# Interface mutations in a nanobody designed against a bacterial YbaK domain protein

## Sequences and site

The target was a bacterial YbaK/aminoacyl-tRNA synthetase-associated domain-containing protein, or possibly one domain of it: MITKVTDYLTKLGINYTLLHHPAVVTTEESKQIVHVDNCASCKSLYVKDKKSDNYYMVVLPFDKRADMRGLAAYVGCAKFEFATEEKLFADLGVHRGSVSPYAFLNEDTTKYSAPLLIDREVWNAERVKFHPCDNTATVVVTLVDFKKFIASINKQTIVVDD

The starting binder was a nanobody (VHH): QVQLVESGGGLVQAGGSLRLSCAASGNISSIRVMGWYRQTPGSQRELVATINMAIPNYAGNTNYVDSVKGRFTISGDNAKNTVYLQMSSLKPEDTAVYYCNLFQFDESVPDIANYWGQGTQVTVSS

A model of the two together, with the target as the first chain:
């Protein structure tokens, strides 16, 4: 999965930094092992509208709690709930702990295309880092290059506050 | 600013062919996806086909909705900022307004931008 992500970024002309490390399981491990100056640390959640089969990826700063009602309001829904592990794997080909926007490369967009809800602090960062669908590695790109990646996959994106 | 101009729609008998064109002008980015969507009255706009113009030699650079696979072909001309939809073996259920779409990274504002054409009517009679 790492090579699929890095090959795609290379084809777009995106310069990235690839960091290899032991599996990152906790917040403390992440801070100690994967530190990058002037770079947003993020968490990525795969969620659904509680009352429908509409799925979304939510990207927030690592230390911010997800407001499942507030986030759902951005797409006209009352409340989000977490997708099941089985659905996450079926849709994005990843397990919990390895969710990232790079998992959209596994999406069958002709059947389903999950919108991206992304926190304004992340969308205004200098650089962002995400797992390349593997929690033993981290890809660091500039925000400009991250937006190029998002544009290249035709991903509906909603910038959210708080 | 980007403008999209569609052409090539019209009336055709079932089994016939049409070729749609969409020319983009203005601030066109090298990082862009272009495509065609269609809409019938009372329905939401439906994806038909897309092409990733940023990676023209990549085998996975096109996508099609299942109902048009094998009948429609999307292609692009990066030099002219133009996308084409070759429609063959047309069926009455292909009757719709077809909209050109351009989704890009706009280098002038450095952000994502999304543009739609005005639409062109395709009518397939039985």
């Amino acid at each position: 999965m790492i090579t699929k992500v890095t090959d795609y970024l290379t084809k777009l002309g995106i310069n990235y930094t690839l960091l290899h490390h032991p599996a990152v399981v906790t917040t403390e491990e992440s801070k100690q092992i994967v530190h990058v100056d002037n770079c947003a640390s993020c968490k990525s959640l795969y969620v659904k509208d509680k009352k429908s089969d509409n799925y979304y990826m939510v990207v927030l700063p690592f230390d911010k709690r997800a407001d499942m009602r507030g986030l759902a309001a951005y797409v006209g829904c009352a409340k989000f709930e977490f997708a099941t592990e089985e659905k996450l794997f079926a849709d994005l080909g990843v397990h919990r702990g390895s969710v990232s926007p790079y998992a959209f490369l596994n999406e069958d967009t002709t059947k389903y295309s999950a919108p991206l809800l992304i926190d304004r602090e992340v969308w205004n960062a200098e650089r962002v880092k995400f797992h390349p669908c593997d929690n033993t590695a981290t890809v660091v790109v500039t925000l400009v290059d991250f937006k190029k990646f998002i544009a290249s996959i035709n991903k509906q994106t909603i910038v959210v506050d708080d | 600013q980007v403008q999209l101009v569609e052409s090539g729609g019209g009336l055709v008998q079932a089994g016939g062919s049409l070729r749609l064109s969409c020319a983009a002008s203005g601030n066109i980015s090298s990082i862009r996806v272009m495509g065609w969507y269609r809409q019938t009255p009372g329905s939401q706009r439906e994806l038909v086909a897309t092409i990733n113009m940023a990676i023209p030699n990549y085998a996975g650079n096109t996508n099609y909705v299942d109902s048009v696979k094998g009948r429609f072909t999307i292609s692009g001309d990066n030099a002219k900022n133009t996308v084409y939809l070759q429609m063959s073996s047309l069926k009455p259920e292909d009757t719709a307004v077809y909209y050109c779409n351009l989704f890009q990274f706009d280098e002038s504002v450095p952000d994502i931008a999304n543009y739609w054409g005005q639409g062109t009517q395709v009518t397939v009679s039985s």

The site was largely helical, comprising target Tyr8, Lys11, Leu12, Trp123, Val144, Lys147, Lys148, Ile150, Ala151 and Ser152, with Thr109, Thr110 and Asn154 in loops. Residues are numbered sequentially along each chain, without an antibody numbering scheme. Every structure was predicted and every binding outcome inferred from those predictions; nothing was measured. Each mutant was made from, and compared with, the best design up to that point, called the parent sequence. All mutations were in the binder.

## Ile31Trp/Asn101Ser

Ile31Trp/Asn101Ser was predicted to be very harmful. In the parent sequence, Ile31 of CDR1 lay against target Lys148 and Ser152, while Asn101 of CDR3 only grazed target Asn154. The mutant could not be placed reliably on the target. The indole may have been too bulky for that helix surface, but its effect could not be separated from that of the serine.

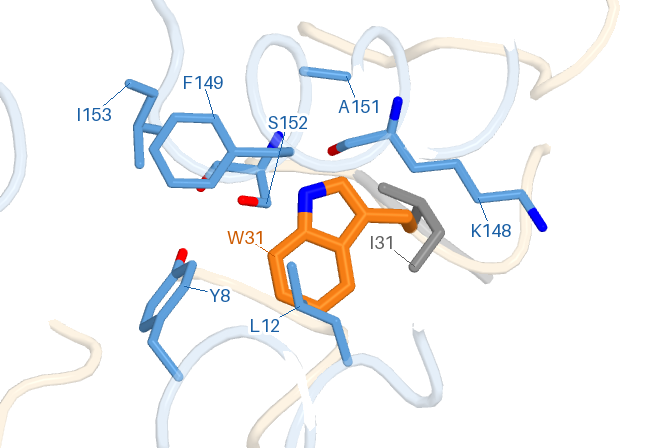
Ile31Trp overlaid on the parent's pose near target Leu12, Lys148 and Ser152, with the old side chain gray, the new one orange and target residues blue. Throughout, dashed lines are the polar contacts of just the one model drawn; the discussion ignores those that don't recur across predictions.

## Tyr58Asn/Phe103Leu

The Tyr58Asn/Phe103Leu mutant was a much poorer predicted binder. Tyr58 of CDR2 had rested on target Lys11, and Phe103 of CDR3 had covered target Ala151, Asn154 and Lys155. With both rings replaced by smaller side chains, no dependable complex emerged, possibly because too much packing surface was removed.

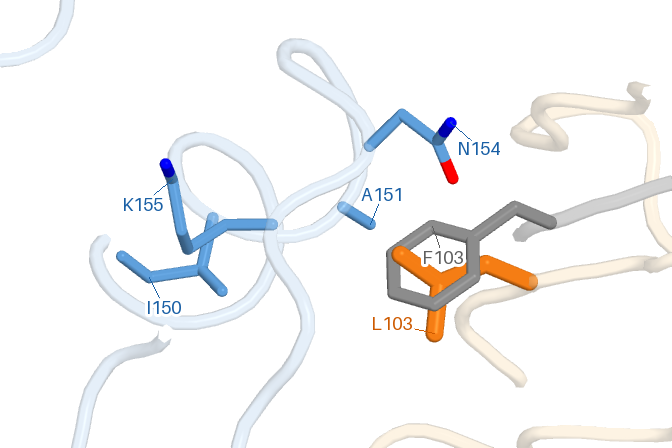
Phe103Leu beside target Ile150, Ala151, Asn154 and Lys155.

## Ile31Glu/Phe103Leu

Ile31Glu/Phe103Leu was computed to be strongly unfavorable. The binding mode became uncertain once a carboxylate replaced the nonpolar side chain against target Lys148 and Ser152 and leucine replaced the ring over target Ala151. Burying glutamate can be costly even near a lysine, although either mutation could have been responsible.

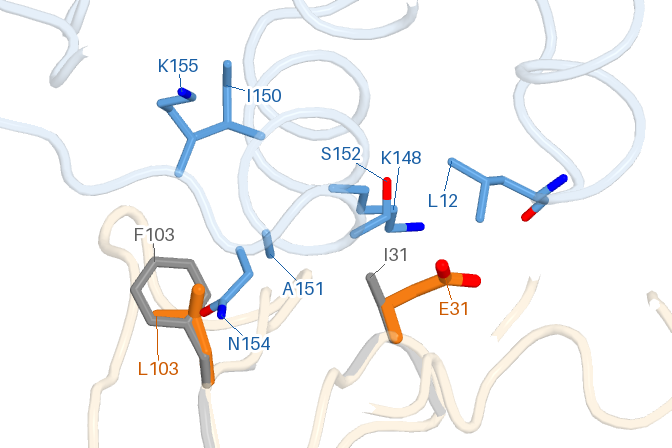
Ile31Glu/Phe103Leu overlaid on the parent's pose, with target Lys148, Ala151, Ser152 and Asn154.

## Asn52Val/Tyr58Arg

In CDR2, Asn52Val/Tyr58Arg was expected to reduce affinity sharply. Binder Asn52 had hydrogen-bonded to target Tyr8 and the backbone of target Ser152, which a valine side chain cannot do. Arg58 also put a positive charge where tyrosine had met target Lys11. Either change might explain why the mutant lacked a well-defined bound position.

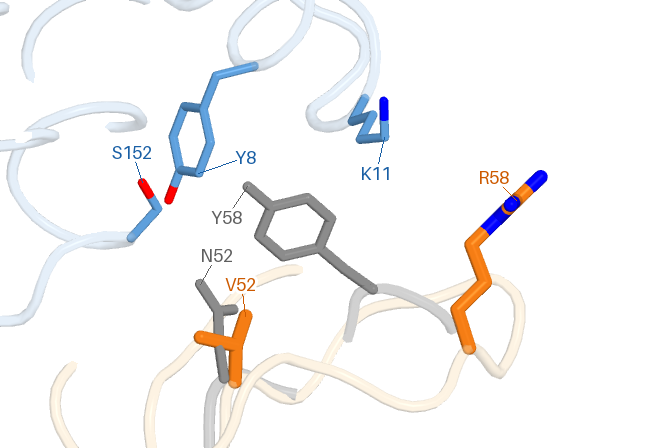
Asn52Val/Tyr58Arg superimposed on the parent's pose, with target Tyr8, Lys11 and Ser152.

## Ile31Val/Phe105Ala

Combining Ile31Val with Phe105Ala gave a far poorer predicted binder. Phe105 of CDR3 had spanned target Val144, Lys147 and Lys148, and binder Ile31 had also touched that last lysine. The mutant yielded no trustworthy complex. Removing the ring was the larger chemical change, but the pair did not isolate it.

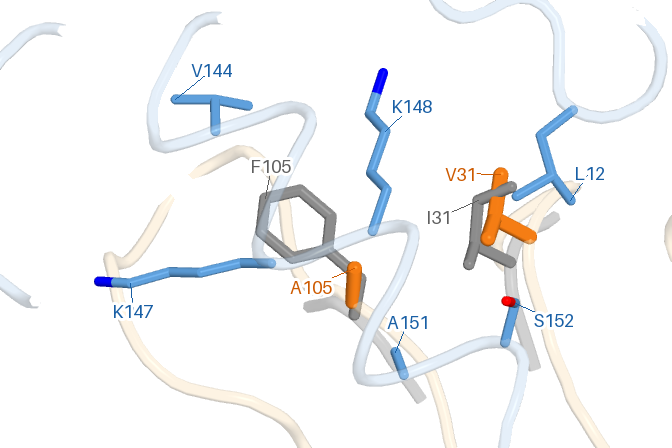
Ile31Val/Phe105Ala among target Val144, Lys147, Lys148 and Ser152.

## Pro110Glu

Pro110Glu was predicted to be helpful. The CDR3 proline had only brushed target Lys147, whereas glutamate lay against target Val144, and binder Ile112 gained contacts with target Ala151 and Thr157. No new salt bridge appeared, so relief of proline's backbone constraint may have mattered more than charge. This mutant became the parent sequence.

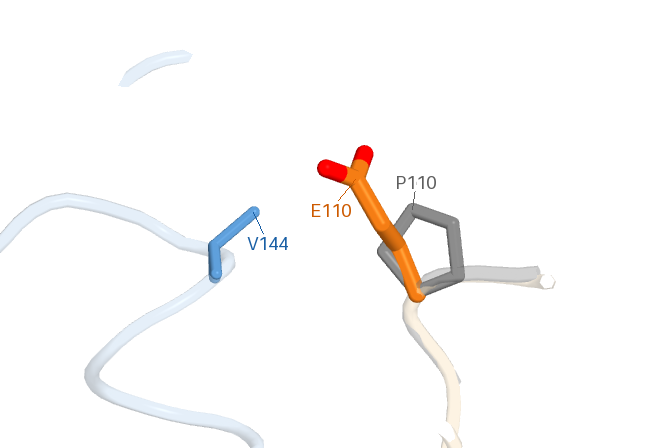
Pro110Glu next to target Val144.

## Asn52Val

On its own, Asn52Val was computed to be highly unfavorable. Without the amide that had linked target Tyr8 and the Ser152 backbone, the binder had no reliable placement. Valine is similar in size to asparagine, which suggested that hydrogen bonding was what this position supplied.

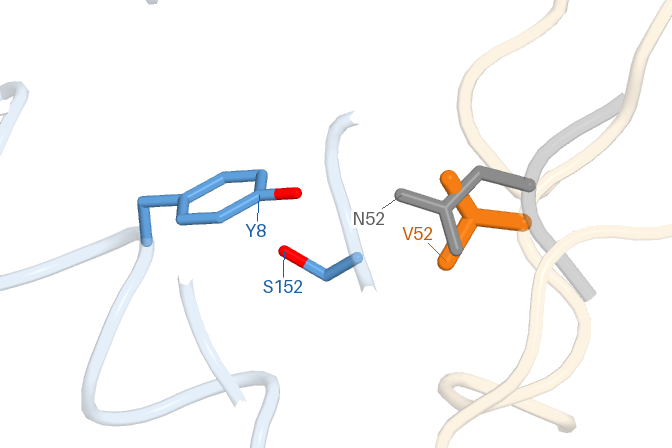
Asn52Val with target Tyr8 and Ser152.

## Phe103Arg/Glu110Gly

Phe103Arg/Glu110Gly was expected to reduce affinity. Arg103 exchanged the ring's packing for hydrogen bonds to the backbone of target Ile150 and Lys155, while Gly110 left target Val144 and hardly reached Lys147. Binder Glu107 gained a salt bridge with target Lys148, but binder Asn63 and Ile112 parted from target Thr110 and Thr157, respectively. The new polar contacts apparently did not make up for the lost packing.

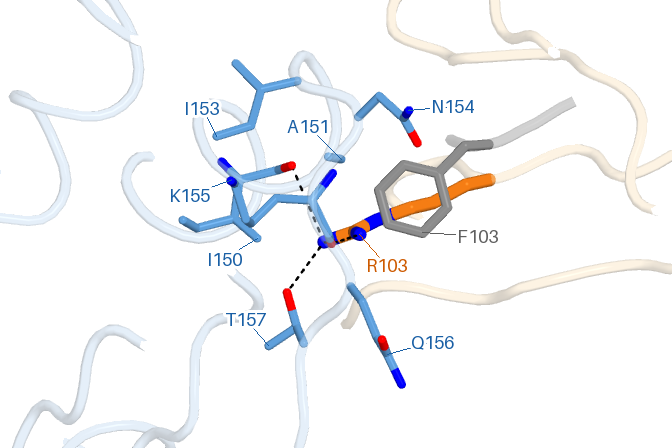
Phe103Arg near target Ile150, Ala151, Asn154 and Lys155.

## Phe105Ala/Asp111Phe

The CDR3 pair Phe105Ala/Asp111Phe was predicted to be severely harmful. It removed both the ring lying across target Val144, Lys147 and Lys148 and the salt bridge from binder Asp111 to target Lys147. No convincing complex was obtained, so a phenylalanine farther along the loop evidently did not compensate.

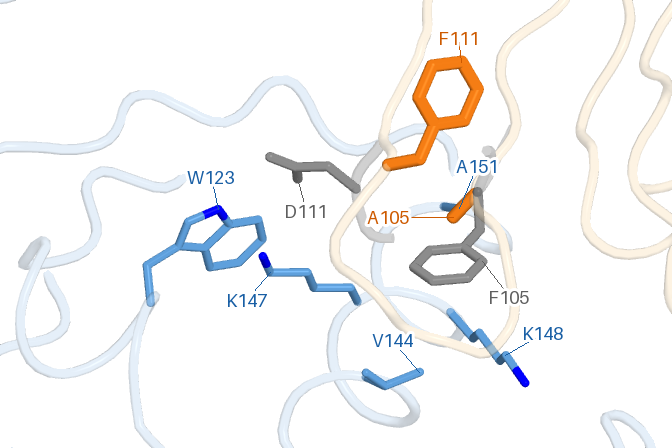
Phe105Ala/Asp111Phe overlaid on the parent's pose, with target Trp123, Val144, Lys147 and Lys148.

## Phe103Asn/Glu110Arg

Phe103Asn/Glu110Arg was expected to enhance affinity. Asn103 replaced aromatic packing with a hydrogen bond to the backbone of target Ala151. Position 110 gave up its contact with target Val144 and hydrogen-bonded through its own backbone to target Lys147.

Elsewhere, binder Ile31 reached target Leu12 and binder Glu107 formed a salt bridge with target Lys148, while packing was lost between binder Asp111 and target Lys147 and between binder Ile112 and target Thr157. CDR3 may have settled into a better polar fit, though neither mutation could be credited alone. Both were carried forward in the new parent sequence.

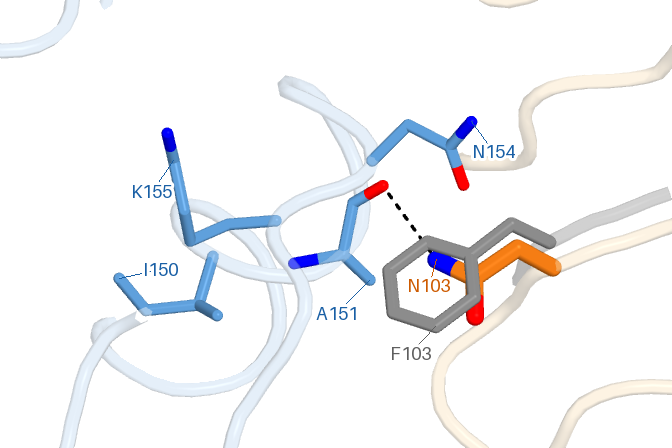
Phe103Asn alongside target Ile150, Ala151, Asn154 and Lys155.

## Asn103Arg

Asn103Arg produced a much poorer predicted binder. Arginine gave up the bond to target Ala151, instead lying against target Asn154 and bonding to the Lys155 backbone. Binder Ile55 gained contact with target Leu12, but framework Tyr37 lost its hydrogen bond to target Asn154 and binder Tyr58 left target Lys11. The long side chain may have disturbed an arrangement that the compact amide allowed.

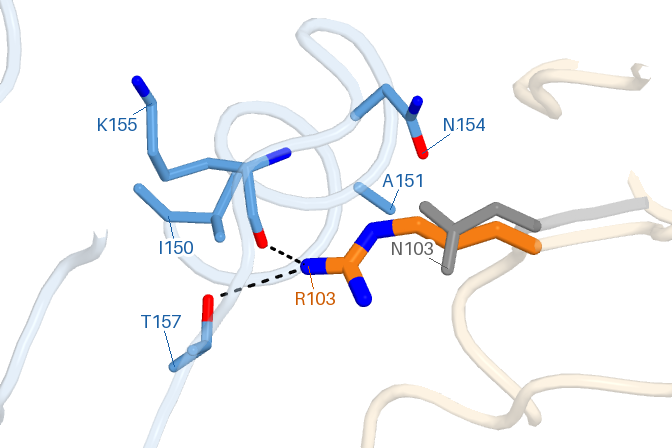
Asn103Arg with target Ala151, Asn154 and Lys155.

## Val33Thr/Asn57Ala

Val33Thr/Asn57Ala was computed to be very unfavorable. Val33 of CDR1 had nestled against target Ser152 and Asn154; threonine kept the Asn154 contact and hydrogen-bonded to the target backbone at Ala151 and Ser152. Position 57 of CDR2 made no persistent contact before or after. Binder Ile55, Lys69 and Asp111 gained packing against target Leu12, Thr110 and Lys147, respectively, so added contacts were a poor guide to this outcome.

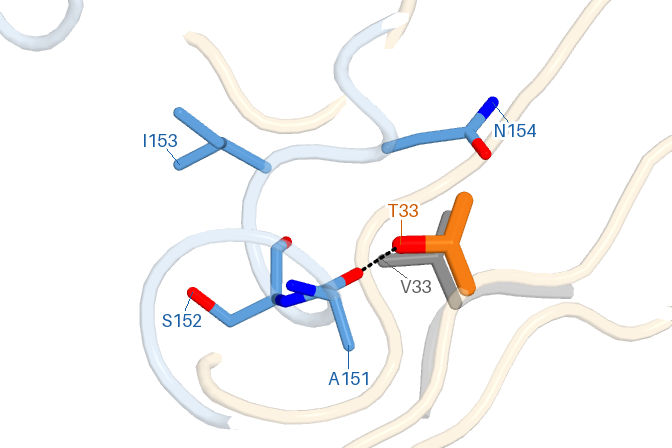
Val33Thr beside target Ala151, Ser152, Ile153 and Asn154.

## Ile55Asn/Asn103Arg

Ile55Asn/Asn103Arg was expected to reduce affinity greatly. Position 55 of CDR2 traded packing against target Lys11 for a hydrogen bond to target Tyr8, and Arg103 bonded to the target backbone at Ile150, Ile153 and Lys155 instead of Ala151.

The nanobody moved on the site, gaining hydrogen bonds from its Thr50 and Asn61 to target Asn154 and from its Thr62 to target Thr109. Binder Ile31, Val33 and Tyr37 lost their respective contacts with target Lys148, Ser152 and Asn154. Since Asn103Arg alone was already predicted to be very harmful, the contribution of Ile55Asn remained unclear.

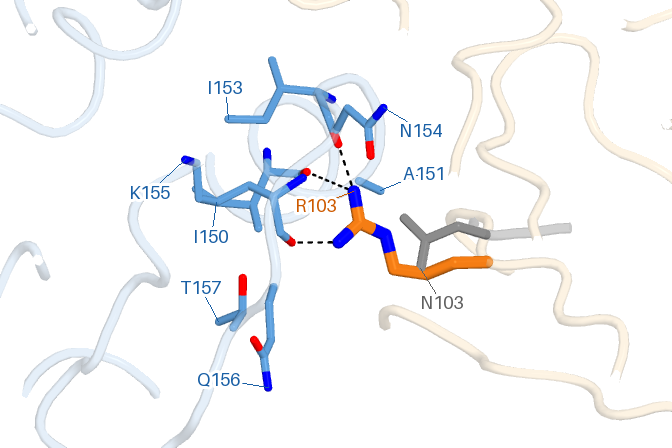
Asn103Arg among target Ile150, Ala151, Ile153 and Lys155.

## Val33Thr

As a single mutation, Val33Thr was predicted to be highly harmful. Threonine again stayed against target Asn154 and replaced packing on target Ser152 with a hydrogen bond to its backbone. Valine and threonine have nearly the same shape, so the cost of stripping water from the hydroxyl may have exceeded the value of its bond. This mutation could also account for the Val33Thr/Asn57Ala result.

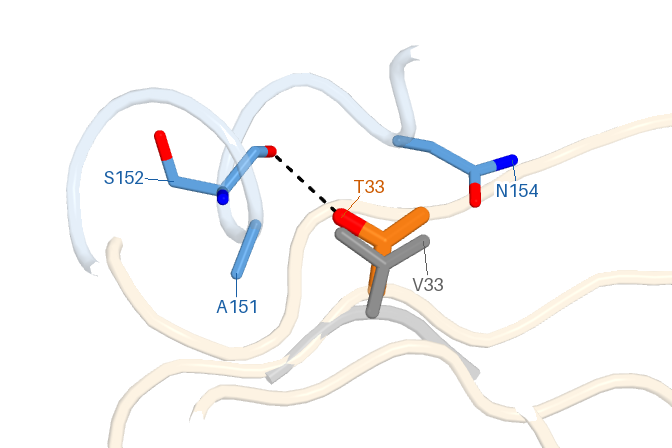
Val33Thr with target Ala151, Ser152 and Asn154.

## Thr50Arg

The Thr50Arg mutant was a poorer predicted binder. Thr50 of CDR2 had made only glancing contact with target Asn154, whereas arginine lay against it. Binder Asn103 also gained contact with that residue, as did binder Asp111 with target Lys147. These gains did not explain the result, although a bulky, charged group may have been awkward to accommodate there.

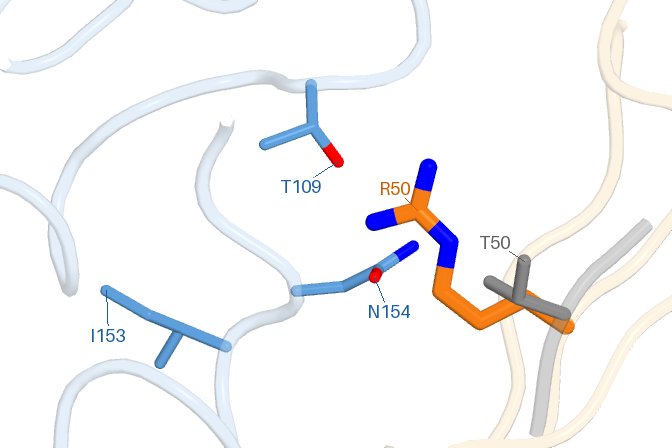
Thr50Arg near target Thr109, Ile153 and Asn154.

## Ile112Val

Ile112Val, in CDR3, was computed to be unfavorable. Valine retained contacts with target Trp123, Lys147 and Ala151 but no longer reached Ile150. The backbone of binder Arg110 also lost its hydrogen bond to target Lys147, while binder Asp111 regained packing there. Isoleucine's extra carbon probably helped fill this largely hydrophobic patch and seat the loop.

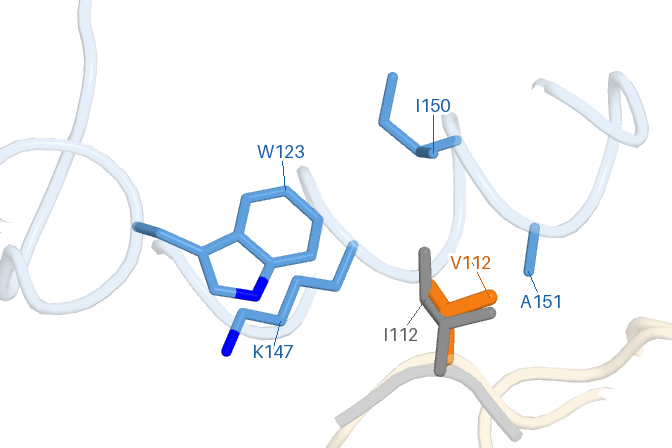
Ile112Val among target Trp123, Lys147, Ile150 and Ala151.

## Gln104Asn

Gln104Asn was expected to cause a large reduction in affinity. Both amides at this CDR3 position only skimmed target Ala151, so direct contacts offered no explanation. Binder Asn103 and Asp111 gained packing against target Asn154 and Lys147, respectively, but the backbone bond from binder Arg110 to target Lys147 disappeared. An indirect effect on loop shape was possible.

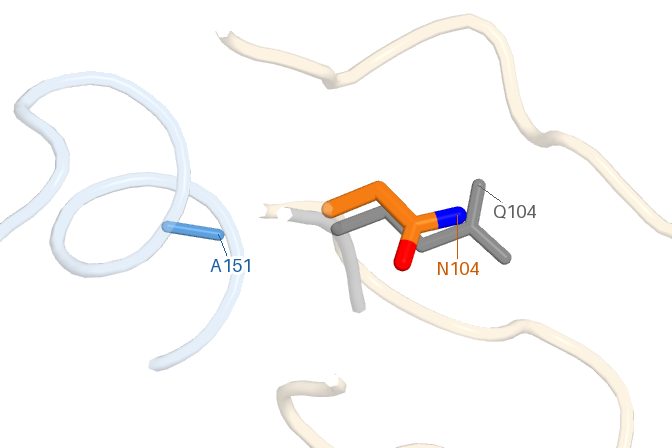
Gln104Asn next to target Ala151.

## Phe105Arg

Phe105Arg was predicted to be strongly harmful. It replaced the ring over target Val144, Lys147 and Lys148 with a positive side chain, and no credible bound arrangement remained. Repulsion from the lysines may have contributed, but loss of the nonpolar ring was an explanation that also fitted both mutants containing Phe105Ala.

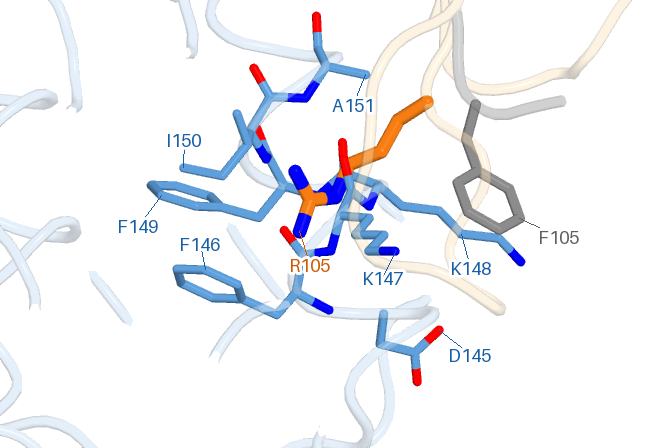
Phe105Arg superimposed on the parent's pose, with target Lys147, Lys148 and Ala151.

## Phe103Asn/Pro110Arg and the preferences of the site

The best design differed from the start by Phe103Asn/Pro110Arg and was a far better predicted binder, with a confidently modelled interface.

Its sequence was: QVQLVESGGGLVQAGGSLRLSCAASGNISSIRVMGWYRQTPGSQRELVATINMAIPNYAGNTNYVDSVKGRFTISGDNAKNTVYLQMSSLKPEDTAVYYCNLNQFDESVRDIANYWGQGTQVTVSS

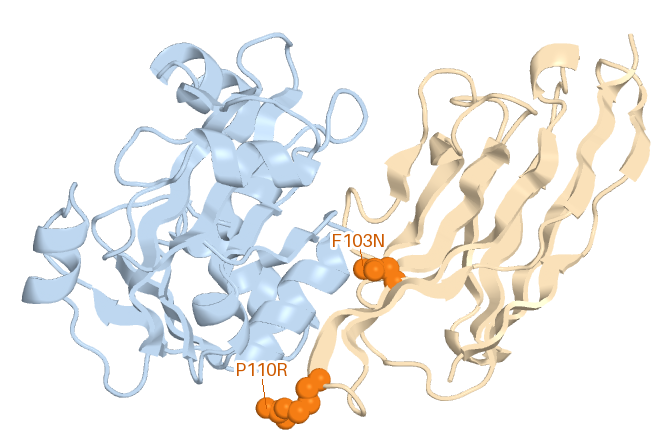
The whole final complex, with the target pale blue, the binder pale orange and the side chains changed by Phe103Asn/Pro110Arg as orange spheres.

The predictions favored nonpolar side chains along the target helix from Val144 to Ser152. These were an aromatic ring at binder position 105, isoleucine at 112 to reach both target Trp123 and Ile150, and valine rather than threonine at 33. Binder Ile31, Ile55 and Tyr58 extended this packing to target Tyr8, Lys11 and Leu12, although they were only ever mutated in pairs.

The favored polar contacts came from compact amides, with binder Asn52 bonded to target Tyr8 and the Ser152 backbone, and binder Asn103 to the target Ala151 backbone. In the final model, binder Glu107 and Asp111 also formed salt bridges with target Lys148 and Lys147, respectively, and framework Tyr37 bonded to target Asn154. The predictions further favored keeping binder Gln104 and replacing Pro110, where improved designs carried either charge.

The changes to avoid, according to the predictions, were removing the amide at 52 or the ring at 105, shortening 104 or 112, adding a hydroxyl at 33, and placing arginine at 50 or 103. Several of these created new contacts yet gave poorer predicted binders, which suggested that this site rewarded side chains of the right size and polarity more than it rewarded additional contacts.